# Tuning a nanobody against a Hymenobacter DUF7674 protein

The target, a DUF7674 domain-containing protein from Hymenobacter: MTSALVFQPDEYYPTISTKLLAAVPEFVTVFDVDDPADIYLVIGEFSRFLIASHTNPTLFQRCMDFINKSFELGGQETQDMLWVQVFESVDDHKEVLPQFASHLSPYIRTLFEAYQQACIETRNRFLKQGQ

The starting binder, a 114-residue nanobody: QVQLVESGGGLVQVGGSLRLSCVVSGSDRVPLIMGWYRQAPGKRREMVADIFFLGIPRYAGSVKGRFTISRDNAKKTSYLQMNNVKPEDTGVYYCRLLQSGTYWGQGTQVTVSS

Backbone model:
Amino acid sequence: MTSALVFQPDEYYPTISTKLLAAVPEFVTVFDVDDPADIYLVIGEFSRFLIASHTNPTLFQRCMDFINKSFELGGQETQDMLWVQVFESVDDHKEVLPQFASHLSPYIRTLFEAYQQACIETRNRFLKQGQ
Amino acid sequence: QVQLVESGGGLVQVGGSLRLSCVVSGSDRVPLIMGWYRQAPGKRREMVADIFFLGIPRYAGSVKGRFTISRDNAKKTSYLQMNNVKPEDTGVYYCRLLQSGTYWGQGTQVTVSS
């Protein structure tokens, strides 16, 4: 049985845009959202930037360092956002997926692979049921 | 496409119990984060509980110890067991799925009466 958690404020979450721009200053050249406090929108744009940067190993590494560090230091709101805006997005891009997975820290990679496997099993059940 | 269908709402007496269910359809992926939110008249929608695909639940402080969220990944279903309900638990309860976007059900009314 997994222990129940009480929702806690995530003090890291509102700092993400500032931290992103410090870690990956190149992102400012494509950052055109009106509200940098809208973390989902900002990181949604960053996901596209990350995917586009896969042929630049040094830039890709710095993007991945930001993601790994944010997952490690952030609370549950940060981690949920990274799942939705980054991990789900990259999973749809086969050309980047192996490179992305290899750059995840070991714990995060374990979680990511568990999710991918769970989705494969769910899809297999879905197809067996005719839908 | 992705649809969320709640069931189980209704009238319940103070101190009683009620169980809500939410089924996700229209997707071949395991639901990433399933949750329940509620809204009383004139108030903002507030988080009640949610649960990660690995089964790790999270609760608002006001429901901890009284409500239990669970999920069945094979059925793409989440359950909210509401025990020892209080008048302040009255409201419309919405199922939420956080995946590649945010999806909401239509809501189910829970009314706690004395």

Numbering runs sequentially along each chain, without an antibody scheme. The site is mostly helical. On the target, Trp83, Val84 and Tyr115 offer a hydrophobic surface, Asp80, Glu88 and Asp91 supply negative charge, and Arg123 and Phe126 lie further along the helix holding Tyr115. A loop around Leu5 meets the nanobody's CDR2.

All structures and binding changes here are computed, and none has been checked by experiment. Each mutant is compared with the working design, the best so far. Substituted residues belong to the binder, and the partners they touch belong to the target.

## V30L, L32W and F53W

Val30 and Leu32 in CDR1 and Phe53 in CDR2 all rest against Tyr115, and the latter two also touch Trp83. Enlarging all three may make the binder less potent, the prediction suggests. Trp32 gains a hydrogen bond to Asp80, but Trp53 leaves Trp83 and the binder's Arg29 loses its salt bridge to Asp91. The extra bulk may displace useful contacts.

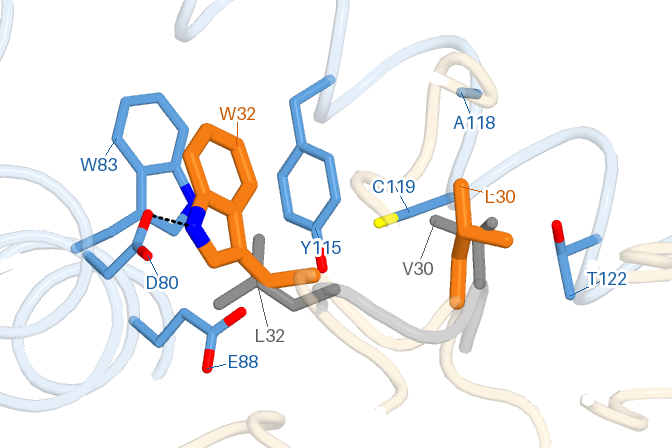
V30L and L32W near target Asp80, Trp83 and Tyr115, with old side chains gray, new ones orange and target residues blue. Dashes in these pictures mark polar contacts in a single prediction; the text counts only contacts that most of the models share.

## F52I, Y59F and L98T

Phe52 lies against Trp83, Tyr59 pairs its backbone with Leu5 and Phe7, and Leu98 in CDR3 touches Val84. The mutant is modelled as a badly compromised binder, with no reliable placement on the target. Shrinking two hydrophobic contacts together could be responsible.

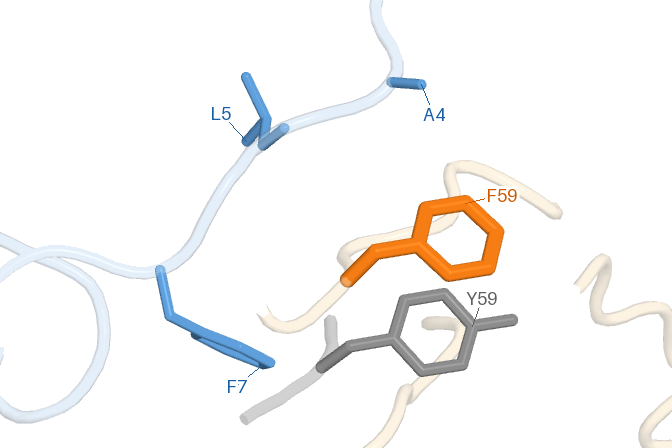
Y59F beside target Ala4, Leu5 and Phe7.

## R29S, F52V and P57I

Arg29 forms salt bridges with Glu88 and Asp91, Phe52 meets Trp83, and Pro57 sits against Ala4. Following these substitutions, predicted binding is greatly reduced. No dependable complex emerges, perhaps because serine cannot replace arginine's reach or charge.

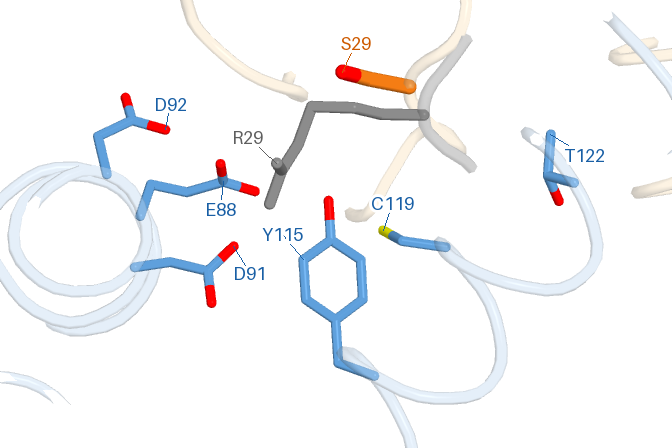
R29S, overlaid on the working design's pose, near target Glu88 and Asp91.

## D28E, I33P and F52Y

Asp28 pairs with Arg123, Ile33 touches Asp80, and Phe52 contacts Trp83. Binding-wise, this mutant is predicted to be severely impaired, and its position is uncertain. Proline removes a backbone NH and could distort the end of CDR1, though its effect is not isolated.

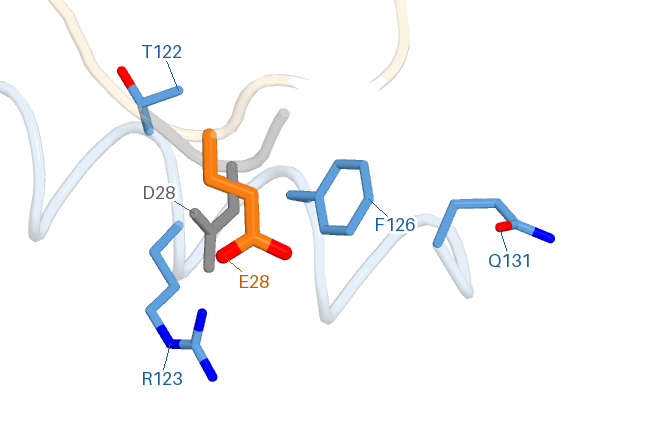
D28E, overlaid on the working design's pose, near target Arg123 and Phe126.

## D28R, G55D and R58L

Asp28 and Arg58 form salt bridges with Arg123 and Asp80 respectively, while Gly55 has no lasting partner. These changes sharply decrease the computed affinity and leave no trustworthy pose. Both ion pairs become impossible, and Arg28 would probably repel Arg123.

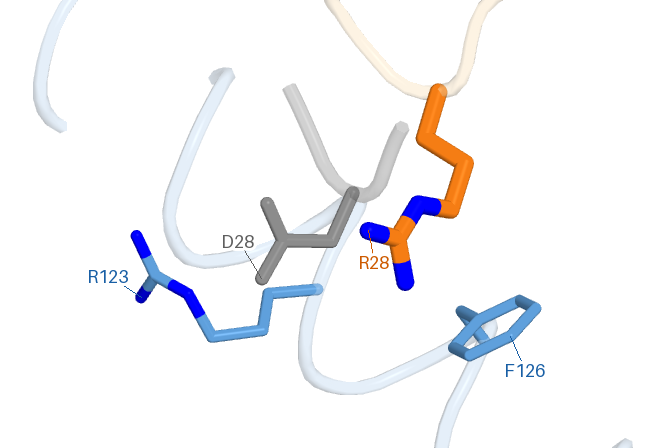
D28R near target Arg123 and Phe126.

## R29F, V30H and L54Y

Arg29 reaches Glu88 and Asp91, Val30 nestles against Tyr115, Ala118 and Cys119, and Leu54 grazes Leu111. Three rings here are predicted to make the binder far less potent. With no credible complex to inspect, lost charge and crowding around position 30 are both plausible causes.

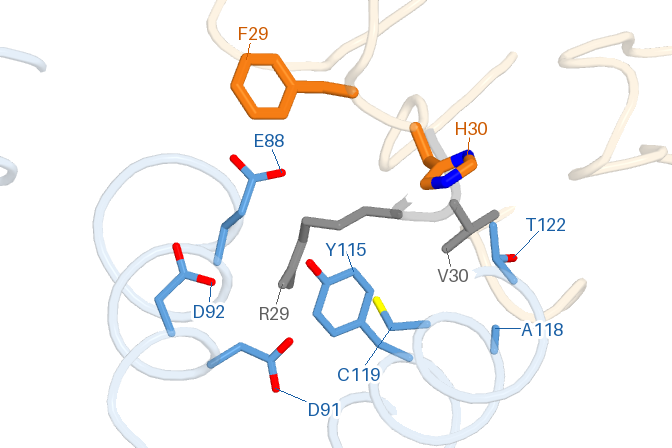
R29F and V30H near target Glu88, Asp91, Tyr115 and Cys119.

## R29L, Y59W and S100R

Arg29 holds its two acidic partners, Tyr59 lies along the Leu5 loop, and Ser100 in CDR3 brushes Val84. The mutant behaves as a much poorer binder in the model, which cannot place it with confidence. Removing Arg29's charge is again a suspect.

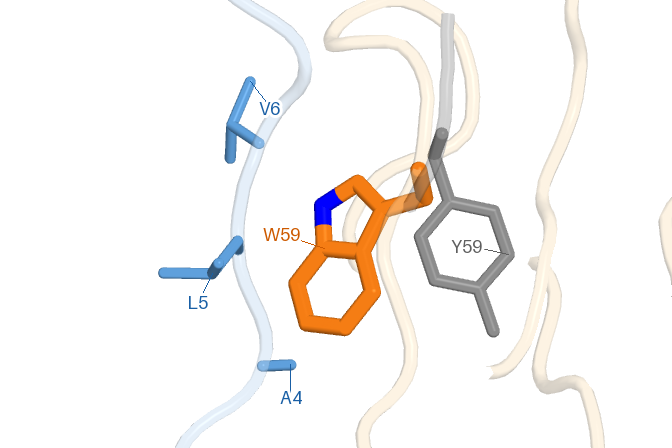
Y59W beside target Ala4, Leu5 and Val6.

## L32I, F53L and P57L

Leu32 and Phe53 share Trp83 and Tyr115, while Pro57 touches Ala4. After these hydrophobic swaps, computed binding falls steeply and the pose is unresolved. The aromatic patch may need particular shapes as well as greasy side chains.

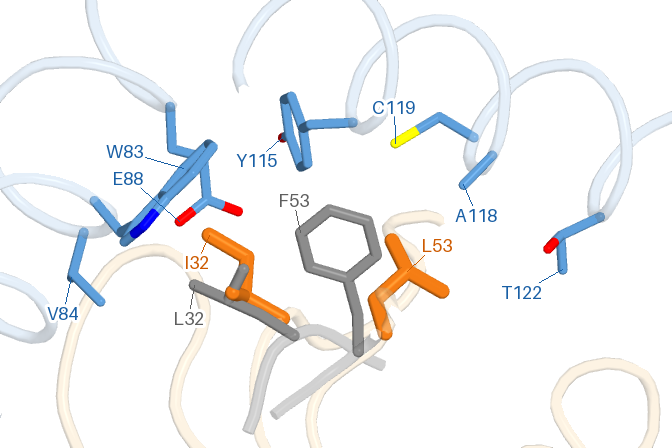
L32I and F53L beside target Trp83 and Tyr115.

## G55H, I56L and Q99W

Gly55 has no steady partner, Ile56 skims Thr2 and Leu5, and Gln99 hydrogen-bonds to Glu88 and Tyr115. Predicted binding is heavily impaired, with no convincing docking arrangement. Tryptophan probably cannot reproduce the compact amide's bonds.

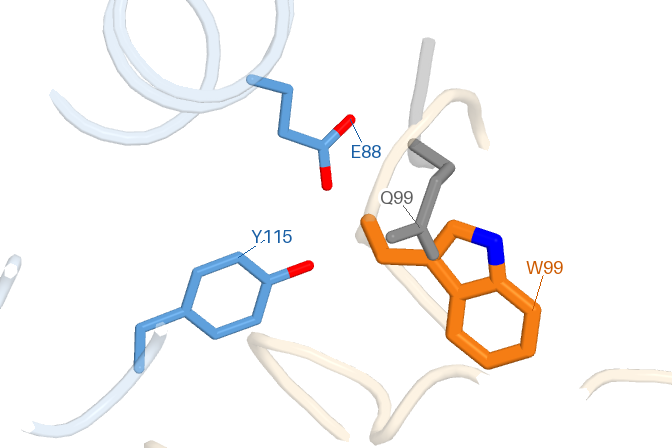
Q99W near target Glu88 and Tyr115.

## L32F, F52R and P57R

Leu32 and Phe52 both contact Trp83, Leu32 also meets Tyr115, and Pro57 pairs its backbone with Leu5. Together the substitutions greatly lower the expected affinity. Arg52 gains a salt bridge to Asp80 and Arg57 bonds to Thr2, but Phe32 loses Tyr115, as does the binder's Val30 side chain, and its Arg29 releases Glu88. The new polar contacts apparently cannot make up for a disturbed CDR1.

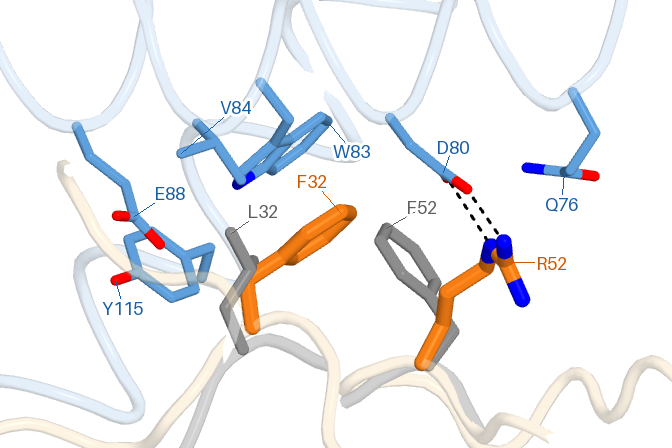
L32F and F52R near target Gln76, Asp80 and Trp83.

## S27H, D28E and L32V

Ser27 grazes Phe126, Asp28 engages Arg123 and Phe126, and Leu32 sits on Trp83 and Tyr115. The prediction is a less potent binder. Val32 keeps both aromatic partners, but neither His27 nor Glu28 holds a steady contact. Glutamate retains the charge, so side-chain length may matter at 28.

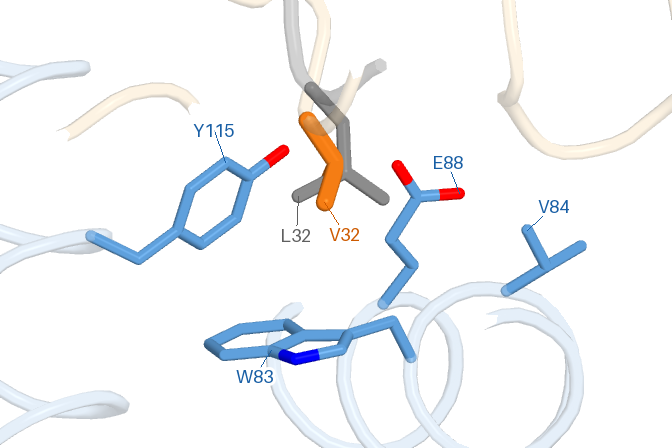
L32V among target Trp83, Val84, Glu88 and Tyr115.

## D28P, L54Y and G55M

Asp28 pairs with Arg123, whereas Leu54 and Gly55 make little or no contact. This mutant is computed to be a seriously compromised binder, without a dependable pose. Proline removes the acid and constrains CDR1, and either could contribute.

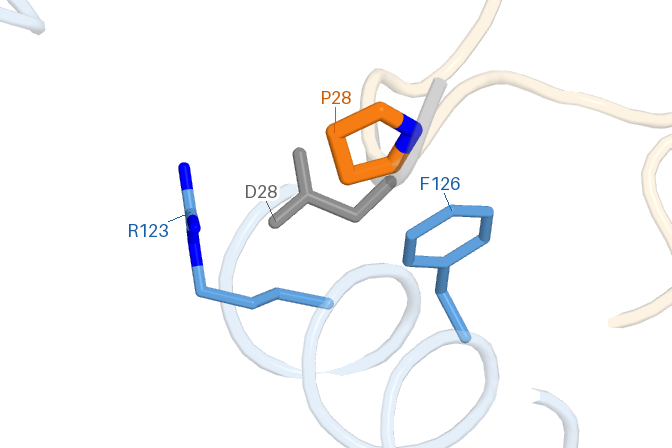
D28P near target Arg123 and Phe126.

## F53Y and I56S

Phe53 contacts Trp83, Ala114 and Tyr115, while Ile56 only skims Thr2 and Leu5. With both replaced, modelled binding is reduced. Tyr53 adds hydrogen bonds to the target backbone at Leu111 and Tyr115 but loses Ala114. Ser56 finds no partner, and the binder's Val30 no longer packs against Tyr115. Accommodating the hydroxyl may shift the hydrophobic cluster.

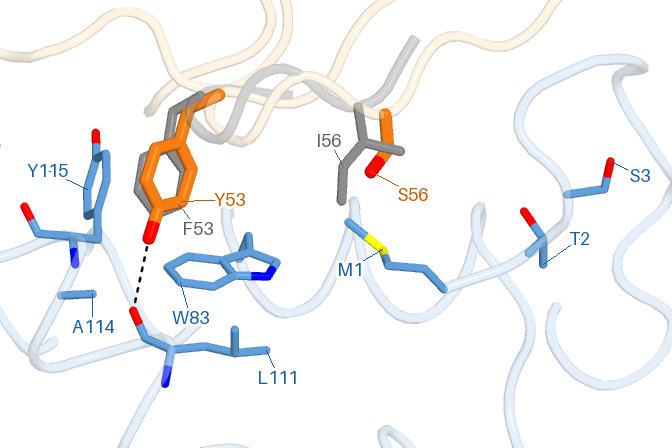
F53Y and I56S with target Thr2, Trp83, Leu111 and Tyr115.

## R29S, F53N and L98K

Arg29 binds Glu88 and Asp91, Phe53 covers Trp83 and Tyr115, and Leu98 touches Val84. Binding-wise, the mutant is predicted to be far worse, and no reliable complex forms. Losing the salt bridges while making two hydrophobic contacts polar is a likely explanation.

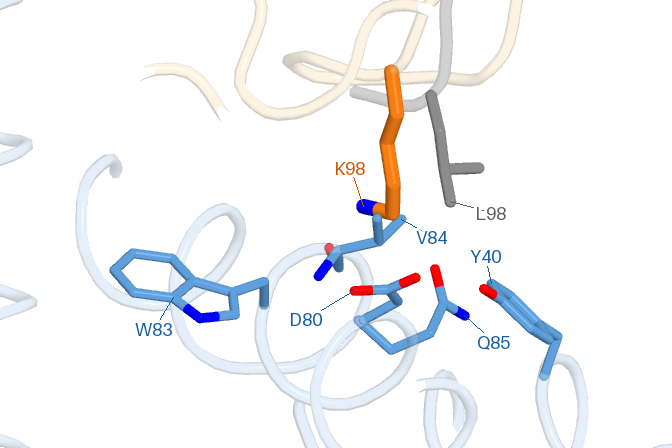
L98K, overlaid on the working design's pose, near target Tyr40, Asp80 and Val84.

## F52N, S100R and T102S

Phe52 rests on Trp83, Ser100 brushes Val84, and Thr102 has no regular partner. These changes increase the predicted affinity, and the mutant becomes the working design. Arg100 lies against Glu88 and forms a salt bridge with Asp92, Asn52 lightly touches Gln76 and Asp80, and the binder's Leu32 gains Val84.

Added positive charge plausibly suits this acidic edge. However, S100R also accompanied R29L and Y59W in a much weaker prediction, so it cannot guarantee a gain.

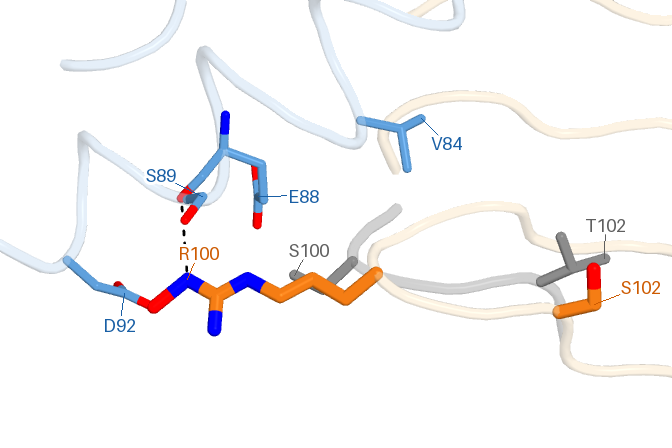
S100R and T102S with target Val84, Glu88, Ser89 and Asp92.

## G55F, I56L and L98I

In the new working design, Gly55 remains free, Ile56 touches Gln76, and Leu98 contacts Tyr40 and Val84. This mutant may be more potent, according to the model, and all three substitutions carry forward. Leu56 makes a backbone hydrogen bond to Gln76, Ile98 keeps only Tyr40, and Phe55 has no steady partner. The binder's Arg29 trades Asp91 for Asp92, and its Leu32 loses Trp83. These contacts do not readily explain the gain.

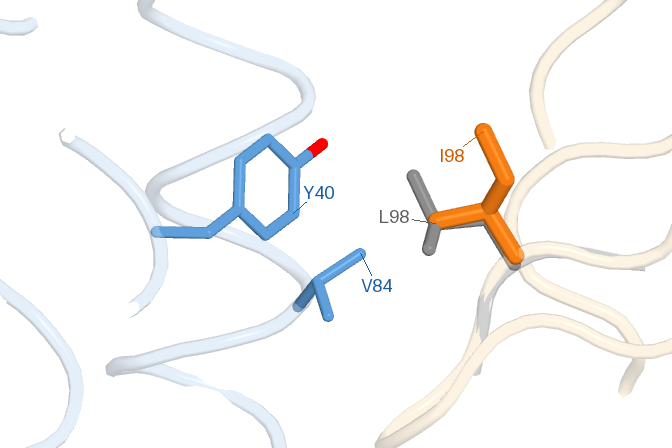
L98I beside target Tyr40 and Val84.

## S27L and L56S

Ser27 grazes Phe126, and Leu56 bonds to Gln76 through its backbone. The mutant is modelled as an improved binder, and both substitutions are kept. Leu27 still only grazes Phe126, while Ser56 adds a second hydrogen bond to Gln76. The binder's Arg29 returns to Asp91 and its Leu32 to Trp83.

Serine's hydroxyl may help now that Gln76 is within reach. Alongside F53Y in the starting design, the same residue had no partner.

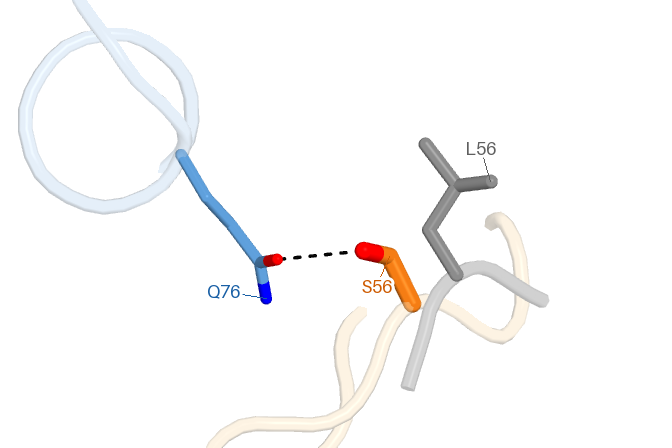
L56S beside target Gln76.

## The resulting design

The best design overall: QVQLVESGGGLVQVGGSLRLSCVVSGLDRVPLIMGWYRQAPGKRREMVADINFLFSPRYAGSVKGRFTISRDNAKKTSYLQMNNVKPEDTGVYYCRLIQRGSYWGQGTQVTVSS

It carries S27L, F52N, G55F, I56S, L98I, S100R and T102S. Its predicted binding is far better than the starting nanobody's, and its interface is modelled with confidence.

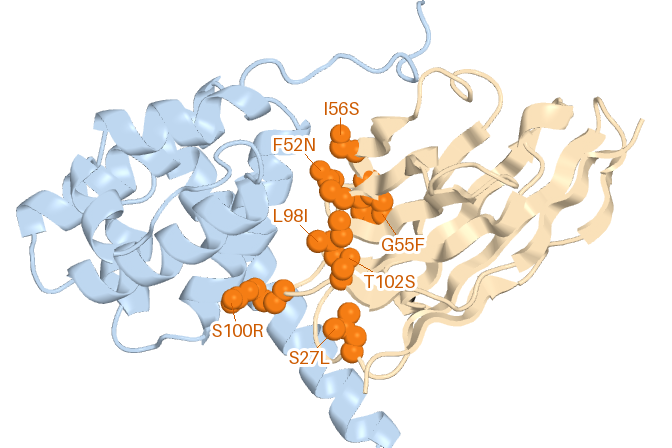
The final complex, with the target pale blue, the binder pale orange and changed side chains as orange spheres.

## What this target wants

The predictions favor a hydrophobic center of binder Val30, Leu32 and Phe53 against target Tyr115, with the latter two also covering Trp83. Every mutant that altered these residues fared worse, whether the replacements were larger, smaller or more polar. Binder Ile98 adds a nonpolar contact with target Val84.

Around that center, they favor matched charges: a short acid at binder position 28 for target Arg123, and arginine at 29 for target Glu88 and Asp91. Binder Gln99 and Arg100 also meet target Glu88. In CDR2, small polar side chains suit the final model, with Asn52 hydrogen-bonding to target Asp80 and Ser56 to target Gln76.

The predictions argue against removing the charges at binder positions 28 and 29, crowding CDR1 with rings or prolines, and trading central packing for extra hydrogen bonds. Since substitutions always came in groups, these preferences are inferences, and no single one is proven.